Scientist: The target is the protein UXT homolog from Magnoliopsida, possibly just one domain of it: MVRTTHQNHNGINMDKIREEKVQRFEEFVDCRLKPDLVRAIAERDKVFERQKIFLDLRRNIENLEKNGVTSLRTMVNLGSEVYMQADVPDTQHIFLDIGLGFHVEFTWSEALEFISRKEERLDREIEEYTQLIASIKSQIKLVCEGIRELLQLSADGSY

The starting design is a minibinder of 63 residues: PSAQERAEALVEELMAIKDDPDAAERKQELMDQLFDILQNEPSMHNFPPELLIAILFLILFVP

Predicted complex (target, then binder):
Amino acid sequence: MVRTTHQNHNGINMDKIREEKVQRFEEFVDCRLKPDLVRAIAERDKVFERQKIFLDLRRNIENLEKNGVTSLRTMVNLGSEVYMQADVPDTQHIFLDIGLGFHVEFTWSEALEFISRKEERLDREIEEYTQLIASIKSQIKLVCEGIRELLQLSADGSY
Amino acid sequence: PSAQERAEALVEELMAIKDDPDAAERKQELMDQLFDILQNEPSMHNFPPELLIAILFLILFVP
């Protein structure tokens, strides 16, 4: 009598479904989340490097202001795009190269305020990337925990 | 609709049927669409963090 058998293949179907799910999530971690994390860290590092340039620029401007520089006959490269005009008739001004060959004349106070606004913007960018990095790390953790649970359910099913 | 709006709509529908044992095919279809958004959307990380976690939780743990 071979006509009526109860077939319980839910365990086989669930194992196959779980295996496919694990593979999809492993691929998601390895091919999307981990590369995105590396990229976000690298982008934040670029912002840190720009911040370092402005920190050095502020320090140099503050030293020049403190020392009462009244006549300086050299071009001082304070960064790749920042120059100070030597021998300025009004010793309270500097020129910043803002790109495309344009220069902006600043007082010491205006230059320091410009730098402060740039530093605040860079601080916000760093915080945004730091939050993104933390979010991606949390996603990786959740997915890895989920994969571990799916694999544990397969092992427990052999019980 | 934006990728975020599509994801939000899929989450809403999946939440509505997640406990329905007769909806297995529809649940899988919604989970596949959510996964496709996560994997392929360039702006995925611009989604609210709570939405991303909700999507991941649903597609990992809803039977």

How does it sit on the target?

Colleague: Every structure and outcome here comes from computation, not measurement. The binder's second and third helices lie against a helical surface, covering the target's Phe25, Phe28, Leu142 and Val143. Binder Asp32 forms a salt bridge with target Arg24, and the binder's backbone makes hydrogen bonds with target Arg32 and Lys21. The loop between these binder helices reaches target Asp36.

Scientist: Call the best design so far the template. True or false: with serine in place of His45, the binder is predicted to hold less tightly.

Colleague: True, far less tightly. This loop histidine hydrogen-bonds to target Asp36 and rests against it, Leu132 and Ile136. The serine variant cannot be placed reliably, but so short a side chain probably cannot span that site.

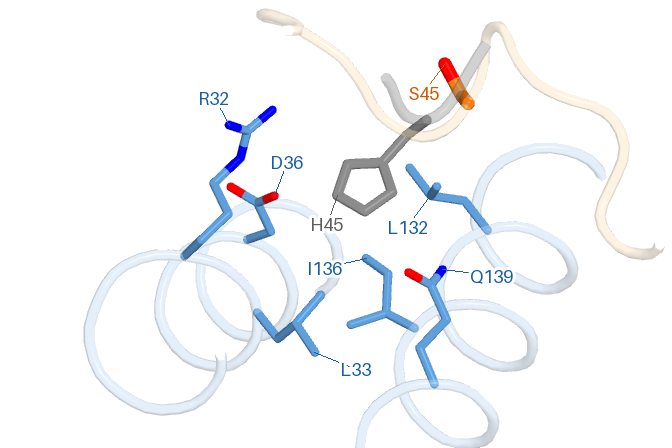
Serine in place of His45 near target Asp36, Leu132 and Ile136, with the old side chain gray, the new one orange and target residues blue. In every panel, a dashed line is a polar contact in that particular model; the description keeps to bonds found in a majority of the models.

Scientist: Is predicted binding diminished with aspartate in place of Phe35?

Colleague: Yes, greatly. On the second helix, Phe35 lies against target Arg24, Phe25 and Phe28. The variant's position is uncertain; presumably, burying a carboxylate beside those rings costs more than any attraction to Arg24 repays.

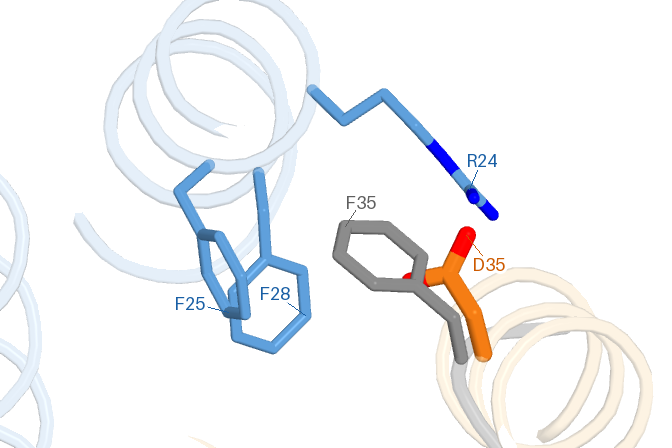
Aspartate in place of Phe35, overlaid on the template's pose beside target Arg24, Phe25 and Phe28.

Scientist: Does arginine in place of Gln39 give the target a stronger partner?

Colleague: No, a roughly equivalent one is predicted, so the template stays. This second-helix position bonds to target Arg32 through the backbone, which arginine preserves. Its positive charge comes near target Arg24, and binder Leu56 loses touch with target Leu142, with little apparent net cost.

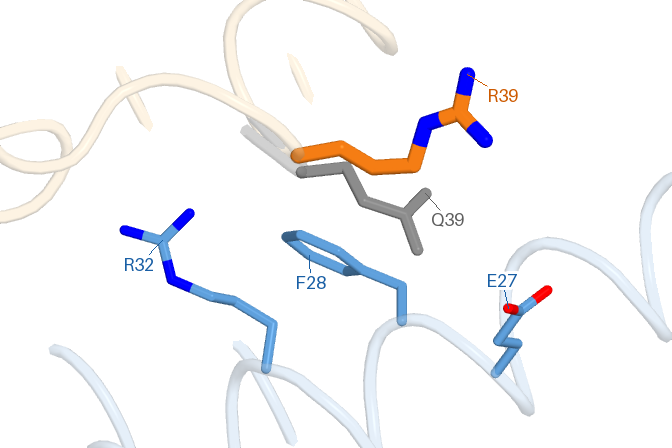
Arginine in place of Gln39, with target Glu27, Phe28 and Arg32.

Scientist: Is lysine in place of Phe35 worth pursuing?

Colleague: No, it is expected to bind far worse, and no dependable arrangement emerges. Both charges now fare badly here, suggesting that the target's Phe25 and Phe28 need a nonpolar neighbour.

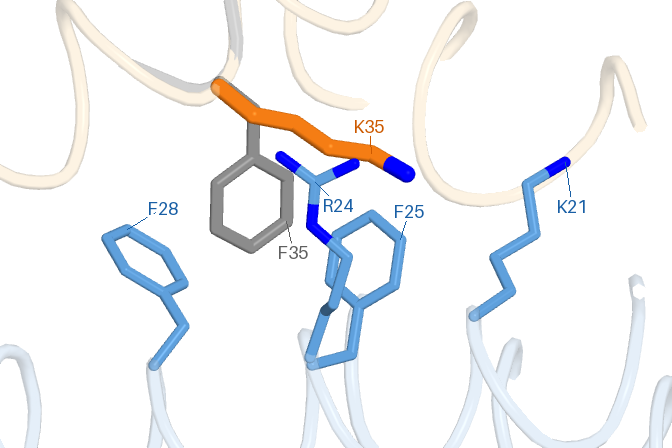
Lysine in place of Phe35, overlaid on the template's pose beside target Lys21, Arg24, Phe25 and Phe28.

Scientist: Predict the consequence of arginine in place of Leu56.

Colleague: Much weaker engagement is expected. From the third helix, Leu56 meets target Gln139, Leu142 and Val143. The variant has no trustworthy placement, but a long, charged side chain plausibly suits this largely hydrophobic patch poorly.

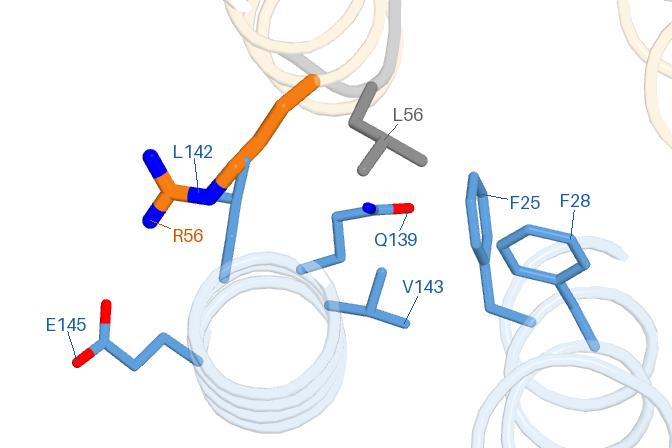
Arginine in place of Leu56, overlaid on the template's pose near target Gln139, Leu142 and Val143.

Scientist: Is complex formation favoured or disfavoured by tryptophan in place of Val62?

Colleague: Neither, in the prediction, so valine stays. Near the binder's end, both residues merely graze target Lys21, so the large ring apparently finds little to cover. Binder Gln39 gains contact with target Phe28 without evident benefit.

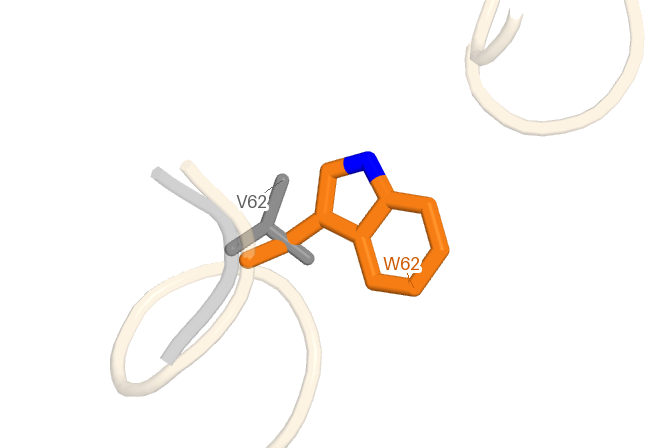
Tryptophan in place of Val62, with no target residue near enough to draw.

Scientist: True or false: methionine in place of Phe35 loosens predicted binding.

Colleague: False; it is roughly equal, and the template keeps phenylalanine. Methionine touches the same target residues, Arg24, Phe25 and Phe28, while binder Gln39 gains a hydrogen bond to that arginine. Taken with the charged variants, this suggests the position needs hydrophobic bulk but not necessarily a ring.

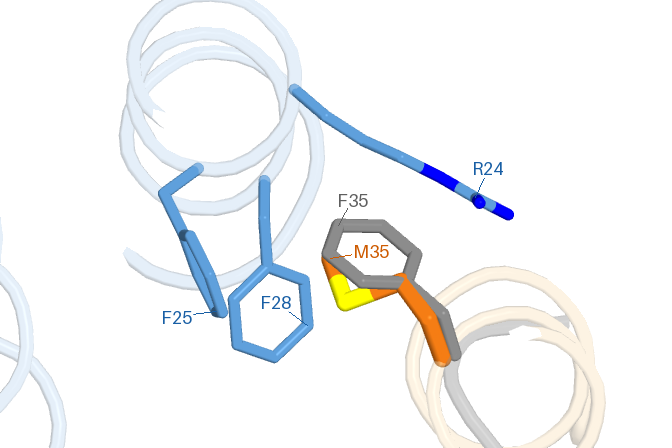
Methionine in place of Phe35, with target Arg24, Phe25 and Phe28.

Scientist: Is binding diminished with leucine in place of Met44?

Colleague: No, it is predicted to be enhanced, and this becomes the template. Both loop residues sit against target Phe28 and Arg32. Around that phenylalanine, binder Gln39 and Leu56 gain contact while Phe35 loses it. The less flexible leucine may settle the local packing, though its own contacts don't explain the gain.

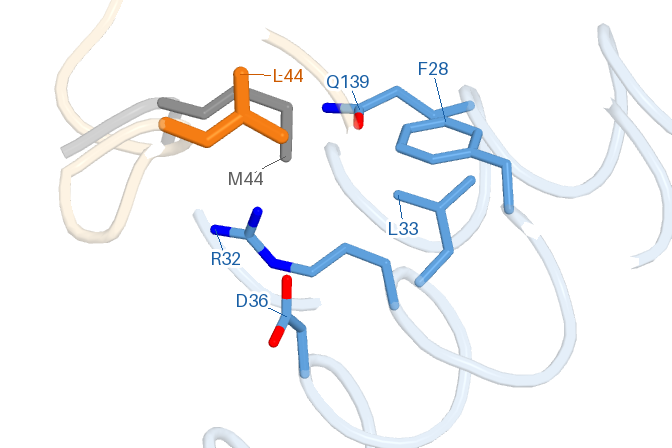
Leucine in place of Met44, with target Phe28, Arg32 and Leu33.

Scientist: Does valine in place of Ile59 make a stronger partner?

Colleague: No, a weaker one, as modelled. This third-helix position keeps its backbone hydrogen bond to target Lys21 and its contact with Phe25, while binder Leu52 parts from target Gln139. Valine, one carbon smaller, may cover the ring less fully, but the contacts leave the cause unclear.

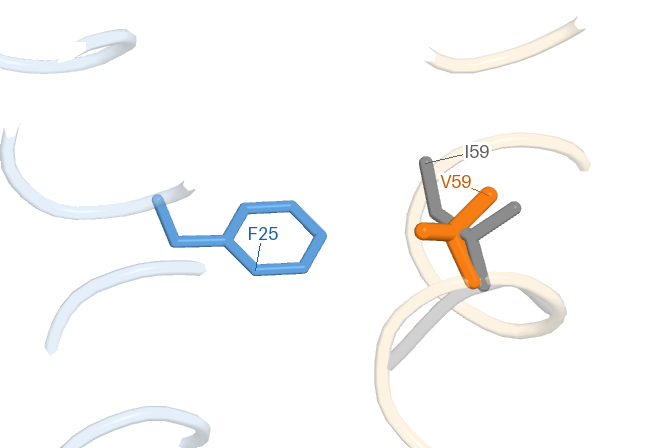
Valine in place of Ile59, with target Phe25.

Scientist: Is isoleucine in place of Pro42 worth pursuing?

Colleague: No, computed binding is far worse, and the docking becomes uncertain. The proline only brushes target Arg32, so direct contact hardly explains this. Its rigid ring may hold the binder's loop in shape.

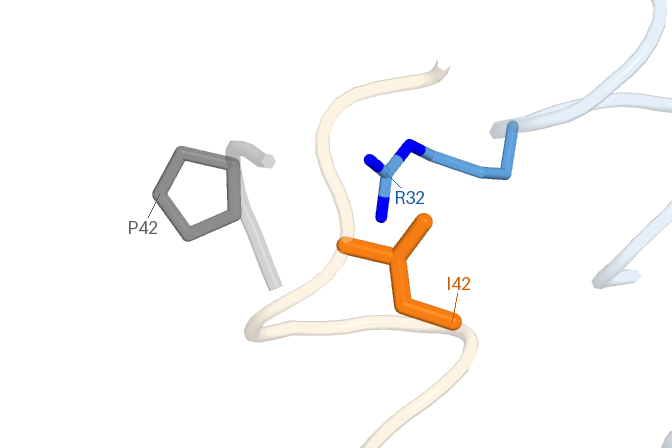
Isoleucine in place of Pro42, overlaid on the template's pose beside target Arg32.

Scientist: What is the consequence of phenylalanine in place of Leu52?

Colleague: Stronger engagement is predicted, making this the new template. On the third helix, leucine touches only target Gln139; phenylalanine also reaches Phe28, probably benefiting from ring-against-ring packing. Binder His45 gains a hydrogen bond to target Gln139, and Val62 a backbone one to target Lys21. Binder Leu56 trades target Phe28 and Gln139 for Phe25, while binder Leu60 leaves target Leu142.

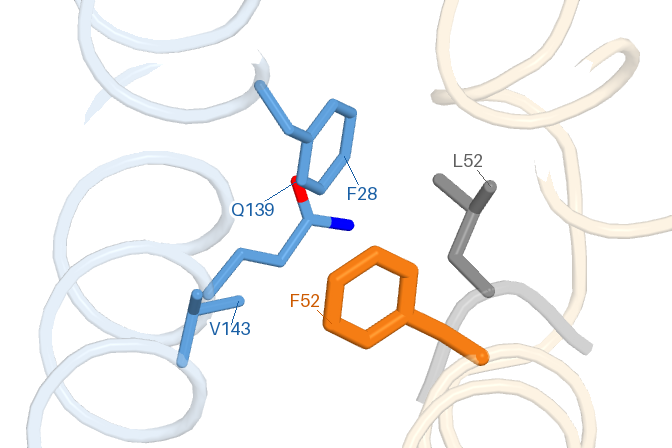
Phenylalanine in place of Leu52, with target Phe28, Gln139 and Val143.

Scientist: Is complex formation favoured or disfavoured by valine in place of Phe52?

Colleague: Disfavoured, by prediction, so phenylalanine stays. Valine keeps target Gln139 but falls short of Phe28, and binder His45 loses its bond to that glutamine. Other contacts shift, and even a new salt bridge from binder Asp36 to target Arg24 does not compensate. Reach seems to matter here.

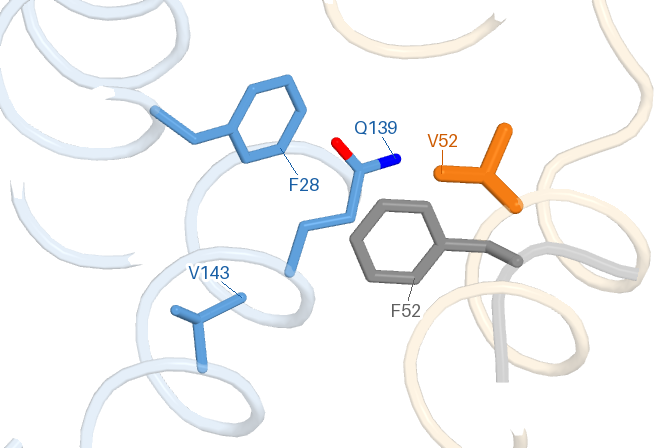
Valine in place of Phe52, with target Phe28, Gln139 and Val143.

Scientist: True or false: with histidine in place of Leu38, the design binds less tightly than the template.

Colleague: True, far less tightly in the prediction. On the second helix, Leu38 leans on target Phe28 and makes a backbone hydrogen bond to Arg32. The variant's fit is unresolved, but a polar ring is probably a poor replacement for leucine's hydrocarbon surface.

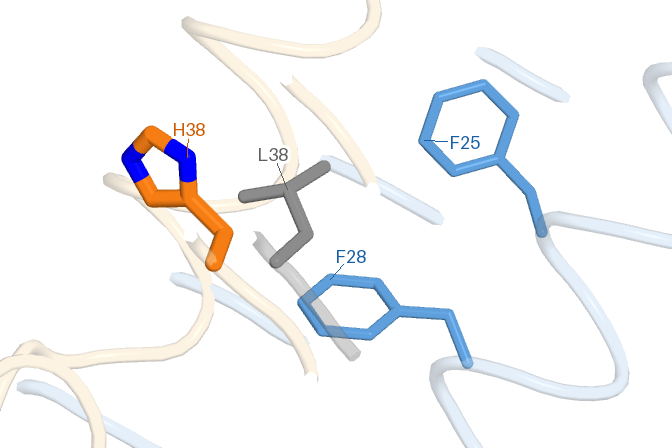
Histidine in place of Leu38, overlaid on the template's pose beside target Phe25 and Phe28.

Scientist: Is modelled binding diminished with arginine in place of His45?

Colleague: Yes, sharply, and the variant has no convincing orientation. Histidine now hydrogen-bonds to both Asp36 and Gln139 of the target while nestling against Leu132 and Ile136. Arginine could in principle pair with the aspartate, but is probably too long for this niche.

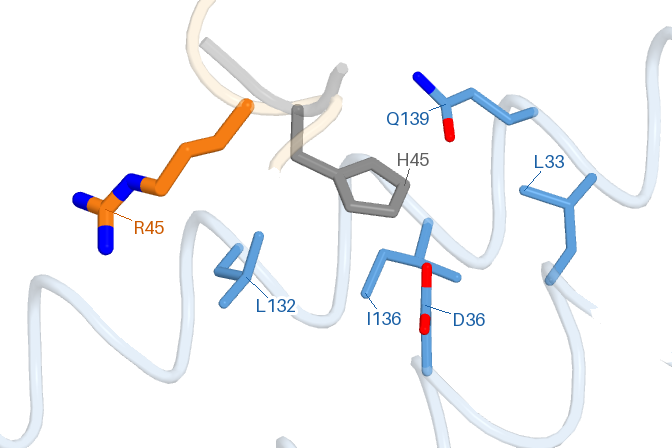
Arginine in place of His45, with target Asp36, Leu132, Ile136 and Gln139.

Scientist: Does asparagine in place of His45 give the target a stronger partner?

Colleague: No, a far weaker one is predicted. Asparagine retains the hydrogen bond to target Gln139 and the contact with Leu132, but loses Asp36 and Ile136. An amide apparently supplies only part of what the ring offers.

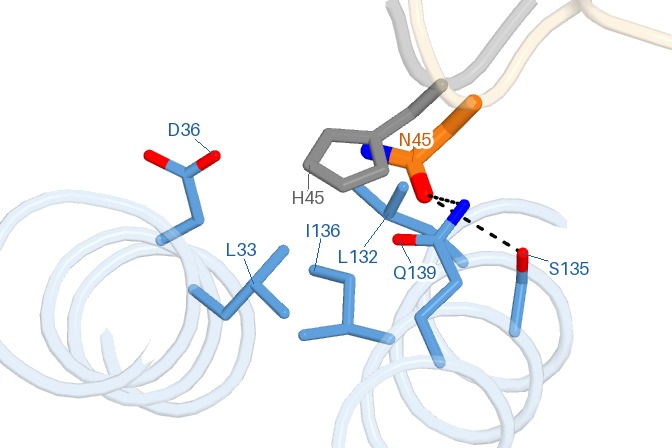
Asparagine in place of His45, with target Asp36, Leu132, Ile136 and Gln139.

Scientist: Is tryptophan in place of Pro42 worth pursuing?

Colleague: No, it is expected to bind far worse. Where proline scarcely meets the target, tryptophan contacts its Phe28 and Gln139 and makes a backbone hydrogen bond to its Arg32. Yet binder Leu38, Gln39 and Glu41 all lose their backbone bonds to that arginine. As in the isoleucine trial, removing proline may disturb the loop, here outweighing the added contacts.

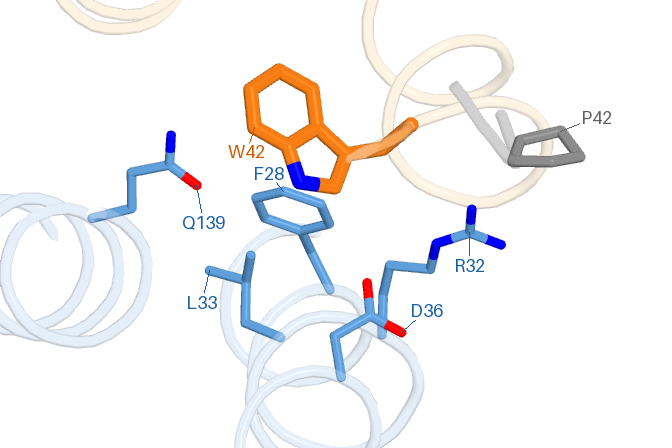
Tryptophan in place of Pro42, with the old binder overlaid on the new pose near target Phe28, Arg32 and Gln139.

Scientist: Predict the consequence of serine in place of His45 on the current template.

Colleague: Much weaker engagement is expected, as on the starting design. Serine hydrogen-bonds to target Ser135 but keeps none of histidine's partners. Binder Leu44 also loses target Arg32, and Phe52 loses target Phe28, suggesting that histidine helps position its neighbours.

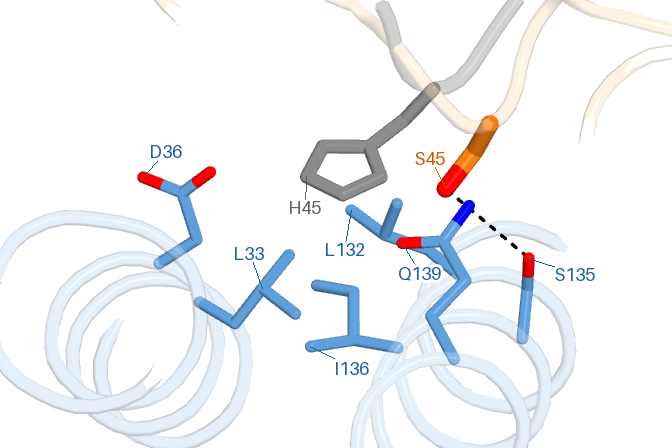
Serine in place of His45, with target Asp36, Ser135 and Gln139.

Scientist: Is complex formation favoured or disfavoured by valine in place of Leu56?

Colleague: Favoured, as computed, and the substitution joins the template. Valine keeps target Phe25 and Val143 but gives up Leu142, which binder Phe52 now touches. Binder Leu38 gains target Phe25, and His45 a backbone hydrogen bond with target Ser135. A smaller side chain that remains hydrophobic may let its neighbours fit more closely.

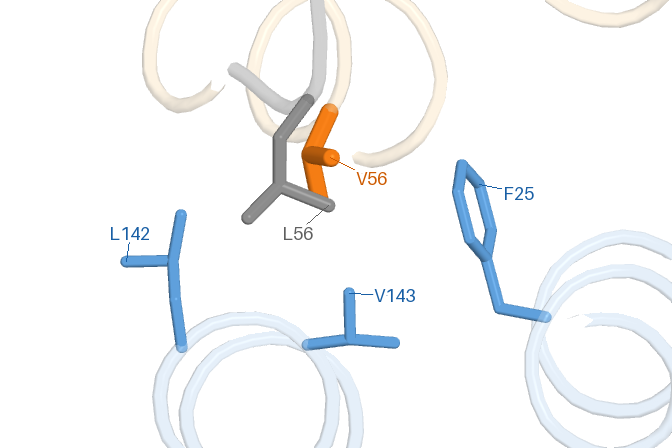
Valine in place of Leu56, with target Phe25, Leu142 and Val143.

Scientist: Which design ranks best overall?

Colleague: The one with leucine in place of Met44, phenylalanine in place of Leu52 and valine in place of Leu56. It has a confidently modelled interface and is predicted to bind far better than the start: PSAQERAEALVEELMAIKDDPDAAERKQELMDQLFDILQNEPSLHNFPPELFIAIVFLILFVP

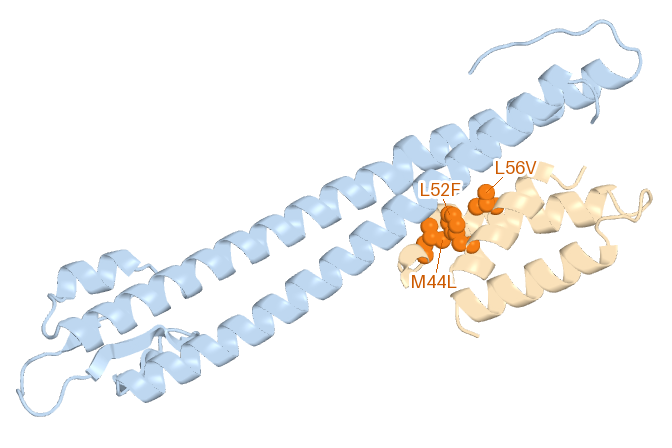
The whole final complex, with the target pale blue, the binder pale orange and side chains that differ from the start as orange spheres.

Scientist: What does this target want from a binder?

Colleague: The predictions favour fitted hydrophobic cover over its Phe25, Phe28, Leu142 and Val143. On the binder, that means phenylalanine or methionine at 35, leucine at 38 and 44, phenylalanine at 52, valine at 56 and isoleucine at 59. The preferred size depends on the site, since valine helps at 56 but hurts at 52 and 59.

In the binder's loop, they favour His45, which links target Asp36 and Gln139, and Pro42, which probably shapes the backbone around target Arg32. They disfavour charge at 35, arginine at 56, histidine at 38 and every replacement tried at 42 or 45. Arginine at 39 and tryptophan at 62 are tolerated but bring no predicted gain.